Nanobody variants against a DUF6673 domain-containing protein

The target is a DUF6673 domain-containing protein, or one domain of it: MQVNFDTLNFDATDADTLQKYLDAMQIVSEKANRLDKDAPQPKQYQYLCETVKTCFDDIFGAGTGEKICGANNSLRACTNALRELVEEYNHQMSEQKRANEALIAEMETGKAVDTE

The starting nanobody, numbered sequentially along its chain, is: QVQLQESGGGLVQPGGSLRLSCAASLFIFFINNMYWVRQAPEKGLEWVSTINWIGDKPYYKDSVKGRFTVSRDNAKNTLYLQMNSLKPEDAAQYYCAKGKNIFSFSPPSLDDIDYRGQGTQVTVSS

Folding the sequences together gives this model.
């Protein structure tokens, strides 16, 4: 199931949203490093799914993780959702970078005056 | 048991190209960062490239930047290394390796390597 980021109003160029995203990604990384690799696989799946659902809750509000990933602990659903979130963030940052570069290029081209 | 199987090595002339593949099985591929490392005869293991678990942030050793491209296909559980403009110093046994930190956004580290395959030989003849 694809995540609908327009419905979630995810705008990574908004400072408050960006801060929530960056904080949530740091928590995901820290929790992933603490996974107990000796635990039974179902408990590992539960831990990873809870990590992802909490990430969505922290960015978008309580209940979002369950709405996006489902009430169960499907590792495939949770990891696909997290991947889509990171891809959308990267897409929005890339779009902003391209827009900035195009503006700079237009300013440089528009200022190029033949002095001859 | 984790399984990583490299292929695509061979003999090429300097300036030639090779594409390495690594088939992954018996672990959850798409949650791990993946690494390419290499070892020349009588030398230590050398980091070559890393691709994050998403596949959107590649990292390269400085000496291979612009010549090598790492990628992954998470639907096929496969890691790739496209090697262009090969030099004699690139000759080595190349290993695919999985990271032990899952969902990691940390920069590449050899300490993250958990398991590596048997490798595939790349030979660059002068």
């Amino acid at each position: 199931m694809q995540v609908n980021f327009d419905t979630l109003n995810f705008d990574a160029t908004d400072a408050d949203t960006l801060q929530k995203y960056l904080d949530a990604m740091q928590i995901v990384s820290e929790k992933a490093n603490r996974l107990d690799k000796d635990a039974p696989q179902p408990k590992q799946y539960q831990y990873l799914c809870e990590t992802v659902k909490t990430c969505f809750d922290d960015i978008f509000g309580a209940g979002t993780g369950e709405k996006i990933c489902g009430a169960n602990n499907s590792l495939r659903a949770c990891t696909n959702a997290l991947r889509e979130l990171v891809e959308e963030y990267n897409h929005q940052m890339s779009e902003q970078k391209r827009a900035n570069e195009a503006l700079i290029a237009e300013m440089e081209t528009g200022k190029a005056v033949d002095t001859e | 048991q984790v399984q990583l199987q490299e292929s695509g090595g061979g003999l090429v002339q300097p300036g030639g190209s090779l594409r390495l593949s690594c088939a992954a099985s018996l672990f959850i591929f798409f949650i791990n960062n993946m690494y390419w490392v290499r070892q020349a005869p009588e030398k230590g293991l050398e980091w070559v490239s890393t691709i994050n678990w998403i596949g959107d942030k590649p990292y390269y050793k400085d000496s291979v930047k612009g010549r090598f491209t790492v990628s992954r296909d998470n639907a096929k559980n496969t890691l790739y290394l496209q090697m262009n403009s090969l030099k004699p110093e690139d000759a080595a046994q190349y290993y695919c390796a999985k990271g032990k930190n899952i969902f990691s956004f940390s920069p590449p580290s050899l300490d993250d390597i958990d398991y590596r395959g048997q490798g595939t030989q790349v030979t660059v003849s002068s």

All structures and binding outcomes here are predictions from modelled interfaces, not measurements.

Q: The starting design, the first incumbent, has no reliable pose from which to read contacts. How should a variant with isoleucine in place of its CDR3 residue Phe105 rank against it?

A: Below it in predicted binding. The variant's pose is also uncertain, so contacts cannot explain the drop.

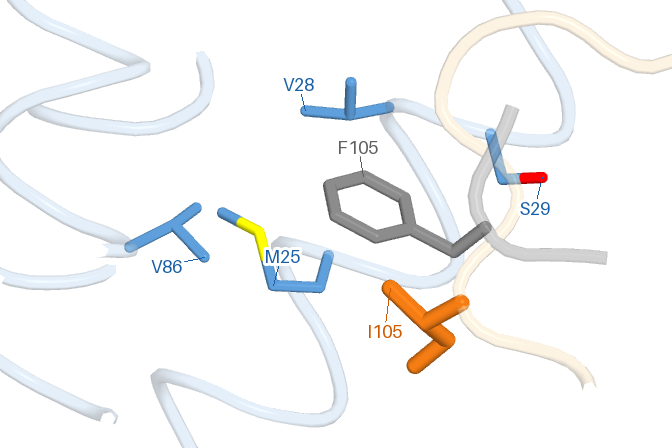
Isoleucine (orange) in place of binder Phe105 (gray), with target Met25, Val28, Ser29 and Val86 in blue. Throughout, dashed lines are the polar contacts of just the one model drawn; some don't hold up in repeat predictions, and the text doesn't count them.

Q: Is a variant with glutamate in place of Phe103, another CDR3 residue with unknown partners, worth synthesizing for tighter binding?

A: No, it is predicted to bind worse. It finds no dependable pose either, so a preference for a nonpolar side chain here is only a guess.

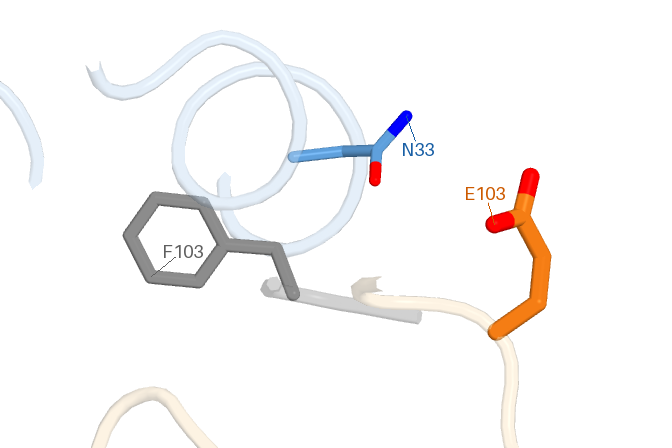
Glutamate in place of binder Phe103, with target Asn33 and the old binder laid onto the new pose.

Q: Would a variant with glycine in place of Ile28 in CDR1, whose contacts are likewise unknown, be preferred over the incumbent?

A: No, the incumbent is expected to bind better. Glycine removes the side chain and may loosen the loop, but neither pose is firm enough to show a cause.

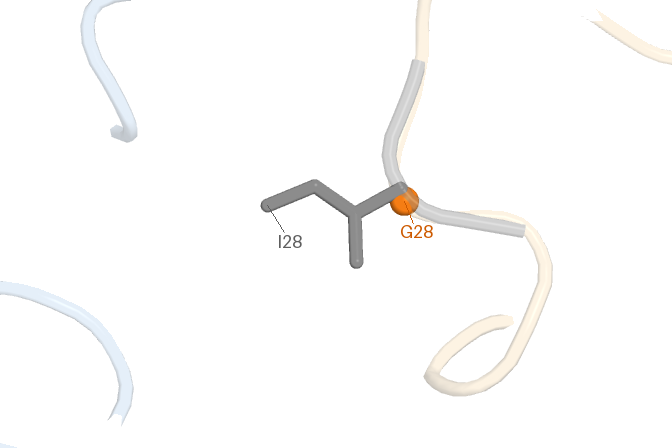
Glycine in place of binder Ile28, with the old binder laid onto the new pose and no target residue near enough to draw.

Q: Where does a variant with valine in place of Trp53, a CDR2 residue without established contacts, rank against the incumbent?

A: Lower, by prediction. Valine offers much less surface than tryptophan, though the placement remains too uncertain to say what is lost.

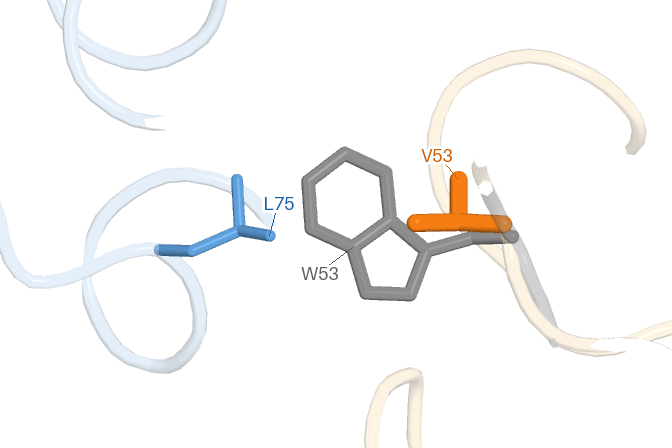
Valine in place of binder Trp53, with target Leu75 and the old binder laid onto the new pose.

Q: With the partners of binder Ile28 still unresolved, is a variant with tyrosine in its place worth making?

A: Likely so: it is predicted to bind better and becomes the incumbent. The nanobody now takes a defined pose, with Tyr28 against target Tyr45 and Leu75. The broad ring plausibly provides an anchor that isoleucine and glycine cannot.

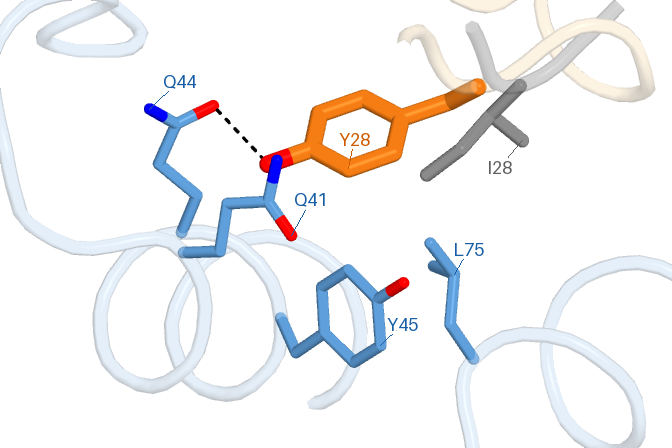
Tyrosine in place of binder Ile28, with target Gln41, Gln44, Tyr45 and Leu75.

Q: In CDR3, Ile102 rests against target Ala32 and Leu35. Would a variant with glycine in its place be preferred?

A: No, the prediction favors the incumbent. The pose becomes uncertain again, suggesting that the loop needs nonpolar contact here, a less flexible backbone, or both.

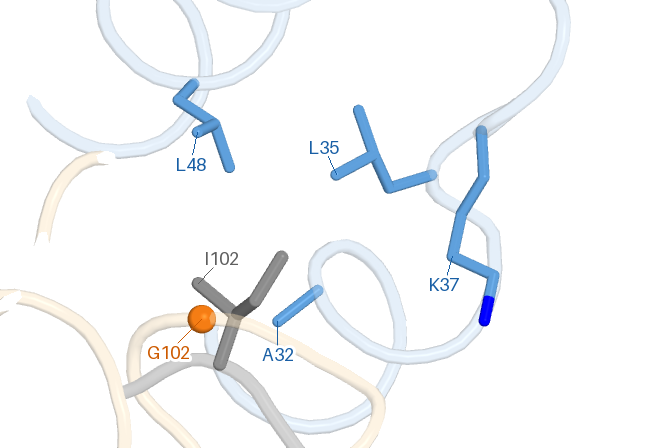
Glycine in place of binder Ile102, with target Ala32, Leu35, Lys37 and Leu48.

Q: In CDR1, Phe30 lies against target Leu75, Arg76 and Thr79. How should a variant with glutamate in its place rank?

A: Above the incumbent in predicted binding, so the substitution is kept. Glu30 only grazes target Thr79 and Asn80, while binder Tyr28 loses its packing with target Tyr45, and binder Phe103 with target Thr79. These contacts do not explain the gain. An acid might suit the neighborhood of target Arg76, but no salt bridge appears.

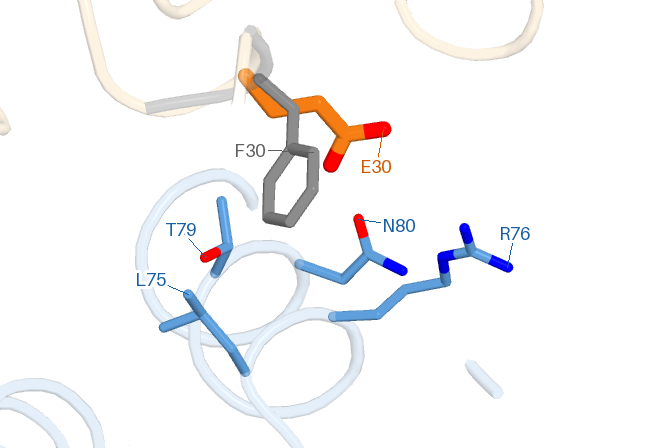
Glutamate in place of binder Phe30, with target Leu75, Arg76, Thr79 and Asn80.

Q: Binder Tyr28 now sits on target Leu75 and Thr79. Is a variant with glutamine in its place worth synthesizing?

A: No, it is predicted to bind far worse. Gln28 meets target Tyr45 and Leu75 and hydrogen-bonds to Tyr45, but no longer packs against Thr79. A flexible amide seems a poor replacement for the ring, even with that bond.

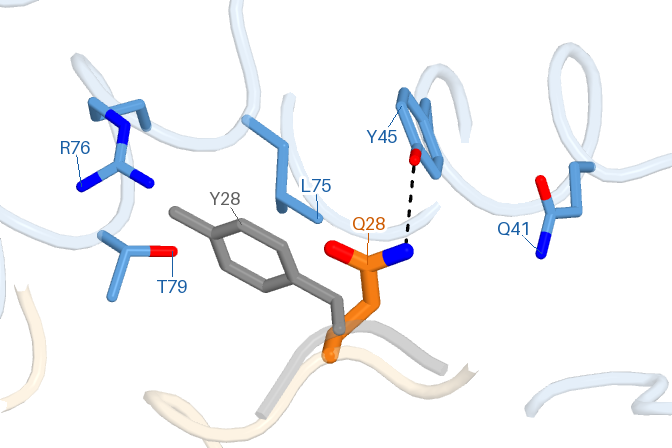
Glutamine in place of binder Tyr28, with target Gln41, Tyr45, Leu75, Arg76 and Thr79.

Q: Would a variant with serine in place of binder Tyr28, the ring on target Leu75 and Thr79, engage the target better?

A: No, the incumbent's computed binding is far better. Ser28 only brushes target Tyr45 and Leu75, although binder Glu30 gains packing with target Thr79. Serine keeps a hydroxyl but is probably too short to cover this surface.

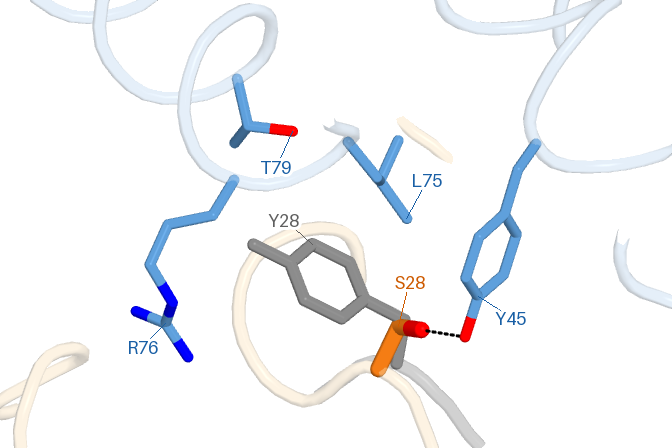
Serine in place of binder Tyr28, with target Tyr45, Leu75, Arg76 and Thr79.

Q: Binder Phe103 nestles among target Val28, Val52 and Leu82, all in helices. How does a variant with leucine in its place rank?

A: Below the incumbent in predicted binding. Leu103 keeps target Val28 and Leu82 but loses Val52, while binder Ile31 picks up target Thr79. The smaller side chain probably fills this nonpolar patch less completely than the ring does.

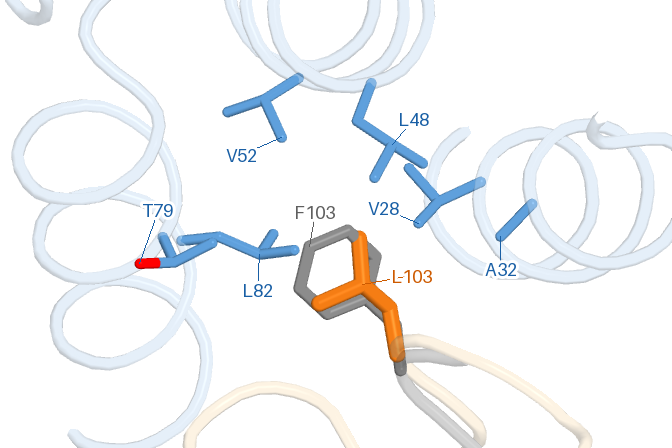
Leucine in place of binder Phe103, with target Val28, Ala32, Leu48, Val52, Thr79 and Leu82.

Q: Is it worth making a variant with leucine in place of binder Tyr28, which still lies on target Leu75 and Thr79?

A: No, it is expected to bind far worse. Leu28 leans on target Tyr45 and Leu75 and gives up Thr79. Nonpolar bulk alone appears insufficient; tyrosine's flat shape and reach, perhaps with its hydroxyl, are the likelier advantage.

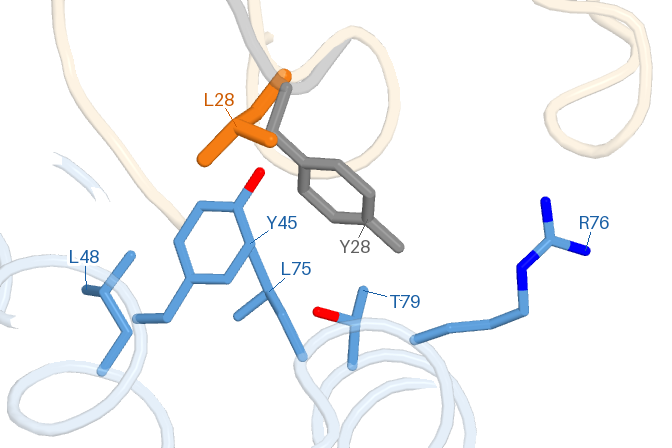
Leucine in place of binder Tyr28, with target Tyr45, Leu48, Leu75, Arg76 and Thr79.

Q: Binder Ile102 now packs only against target Ala32. Would a variant with proline in its place be preferred over the incumbent?

A: Yes, it is predicted to bind better and takes over as the incumbent. Pro102 contacts target Ala32, Leu35 and Leu48. Beside it, binder Asn101 gains packing and a hydrogen bond with target Asn33, and binder Phe103 reaches target Leu48. Proline may hold CDR3 in a shape that fits the target, which would also account for the loss with flexible glycine.

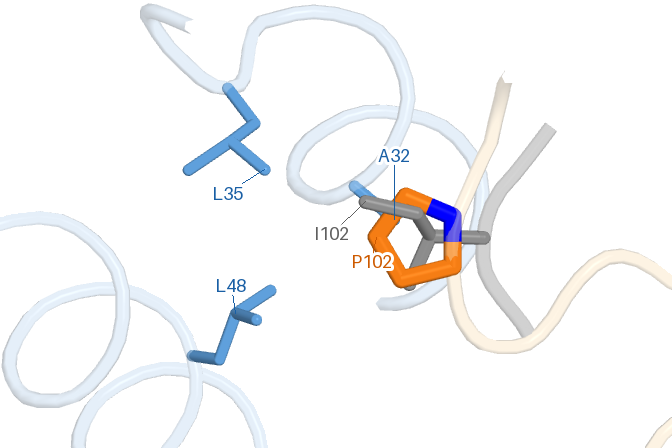
Proline in place of binder Ile102, with target Ala32, Leu35 and Leu48.

Q: Near the end of CDR3, Asp114 makes glancing contact with target Lys37. Where should a variant with lysine in place of Asp114 rank?

A: Below the incumbent in computed binding. Lys114 finds no lasting partner, and the backbone of binder Lys100 loses its hydrogen bond to target Lys37, which bonds to binder Asn101 instead. Reversing the charge may remove an attraction that helps position the target's lysine.

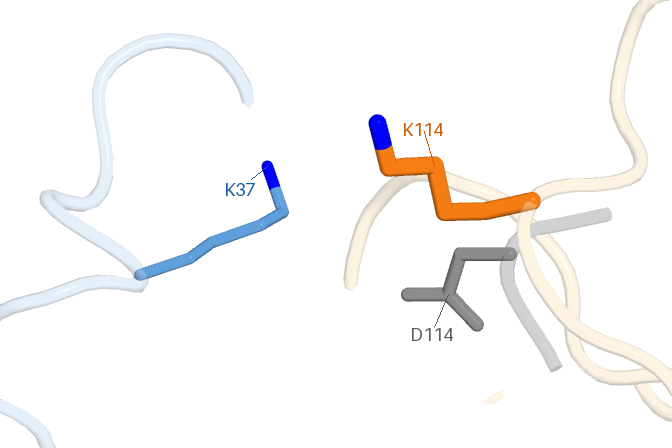
Lysine in place of binder Asp114, with target Lys37.

Q: In CDR1, Leu26 just skims target Gln41, and Asn32 has no consistent contact with the target. Is a variant with tryptophan in place of Leu26 and tyrosine in place of Asn32 worth synthesizing?

A: Probably, since it is predicted to bind better, and both substitutions are carried forward. Trp26 has no regular partner on the target, and Tyr32 only brushes target Leu35. Between them, however, binder Tyr28 gains a hydrogen bond to the backbone of target Arg76, and binder Glu30 settles against target Thr79. The benefit may come indirectly from a better-seated CDR1, and neither substitution can be credited alone.

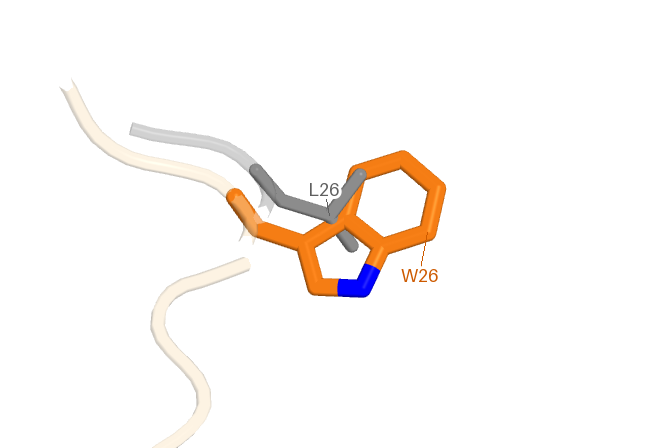
Tryptophan in place of binder Leu26, with no target residue near enough to draw.

Q: Binder Glu30 rests on target Thr79, and binder Pro102 on target Ala32, Leu35 and Leu48. Would a variant with aspartate in place of Glu30 and tryptophan in place of Pro102 be preferred?

A: No, the incumbent is predicted to bind far better. Trp102 keeps proline's partners and adds target Tyr47, while the shorter Asp30 hardly reaches target Thr79. Binder Tyr28 packs against Thr79 again but loses its hydrogen bond to the backbone of target Arg76. That lost bond, the shorter acid or the loss of proline's rigidity could be responsible, but the two substitutions cannot be separated.

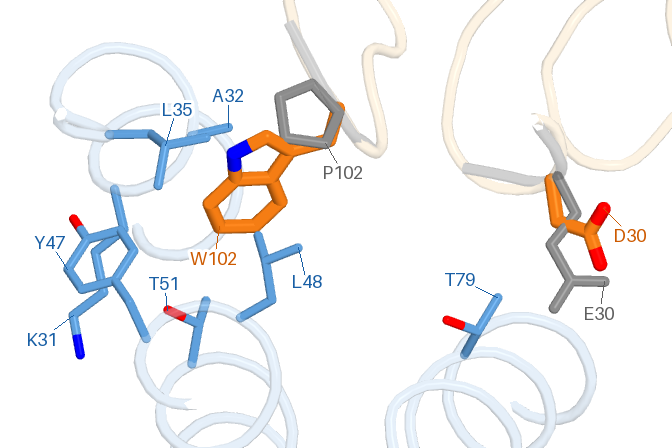
Tryptophan in place of binder Pro102 and aspartate in place of binder Glu30, with target Lys31, Ala32, Leu35, Tyr47, Leu48, Thr51 and Thr79.

Q: Binder Tyr32 lightly touches target Leu35. How should a variant with arginine in its place rank?

A: Lower than the incumbent, by prediction. Arg32 brings a positive charge close to target Lys37, so repulsion is a likely cause.

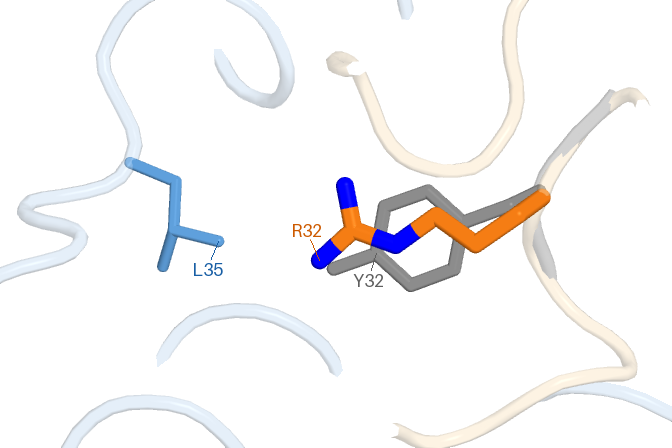
Arginine in place of binder Tyr32, with target Leu35.

Q: In CDR2, Trp53 lies across target Leu82 and Arg83. Is a variant with arginine in place of Trp53 worth making?

A: No, it is expected to bind far worse, and its pose is too uncertain to give contacts. Trading a broad aromatic surface for a positive charge beside target Arg83 plausibly costs packing and adds repulsion. The earlier loss with valine also fits a need for the large ring.

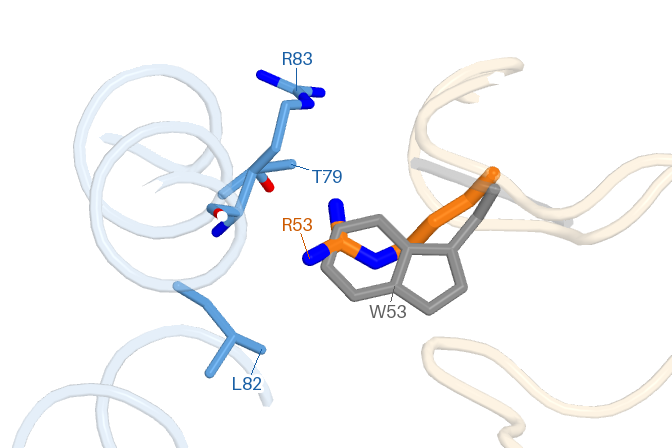
Arginine in place of binder Trp53, with target Thr79, Leu82 and Arg83 and the variant laid onto the earlier design's pose.

The best design overall has tryptophan in place of Leu26, tyrosine in place of Ile28, glutamate in place of Phe30, tyrosine in place of Asn32 and proline in place of Ile102. It is predicted to bind far better than the start, with a confidently modelled interface. Its sequence is: QVQLQESGGGLVQPGGSLRLSCAASWFYFEIYNMYWVRQAPEKGLEWVSTINWIGDKPYYKDSVKGRFTVSRDNAKNTLYLQMNSLKPEDAAQYYCAKGKNPFSFSPPSLDDIDYRGQGTQVTVSS

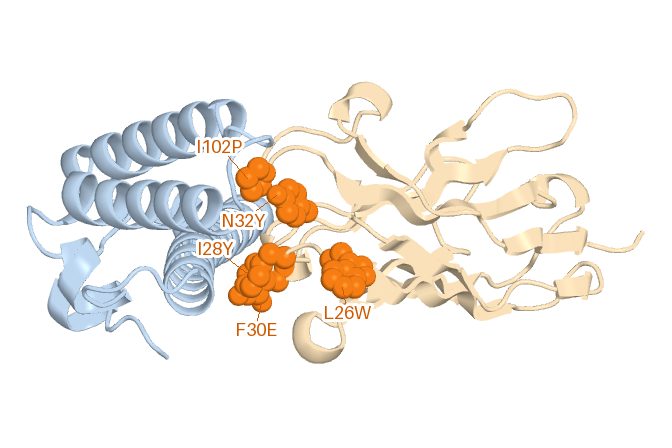
The whole final complex, with the target in pale blue, the binder in pale orange and the side chains that differ from the start as orange spheres.

Against this target, the predictions favor aromatic and nonpolar side chains laid over a mostly helical surface. In CDR3, they favor compact, rigid Pro102 against target Ala32, Leu35 and Leu48. Two rings follow, binder Phe103 on target Leu48, Val52, Thr79 and Leu82, and binder Phe105 on target Met25 and Val86. The same loop supplies hydrogen bonds, from the Lys100 backbone to target Lys37 and from Asn101 to target Asn33. In CDR2, the large ring of Trp53 is preferred on target Leu82 and Arg83. Binder Ile54, which is never varied, covers target Arg83, Val86 and Glu87.

In CDR1, the predictions favor Tyr28, which lies on target Leu75 and hydrogen-bonds to the backbone of target Arg76. Glutamate ranks above phenylalanine at binder position 30 despite touching less, and binder Trp26 and Tyr32 are supported only as a pair. The predictions argue against smaller, nonaromatic side chains at binder positions 28, 53, 103 and 105, glycine at 102, and aspartate at 30 combined with tryptophan at 102. They also disfavor positive charge at binder positions 32 and 114, near target Lys37, and at 53, beside target Arg83.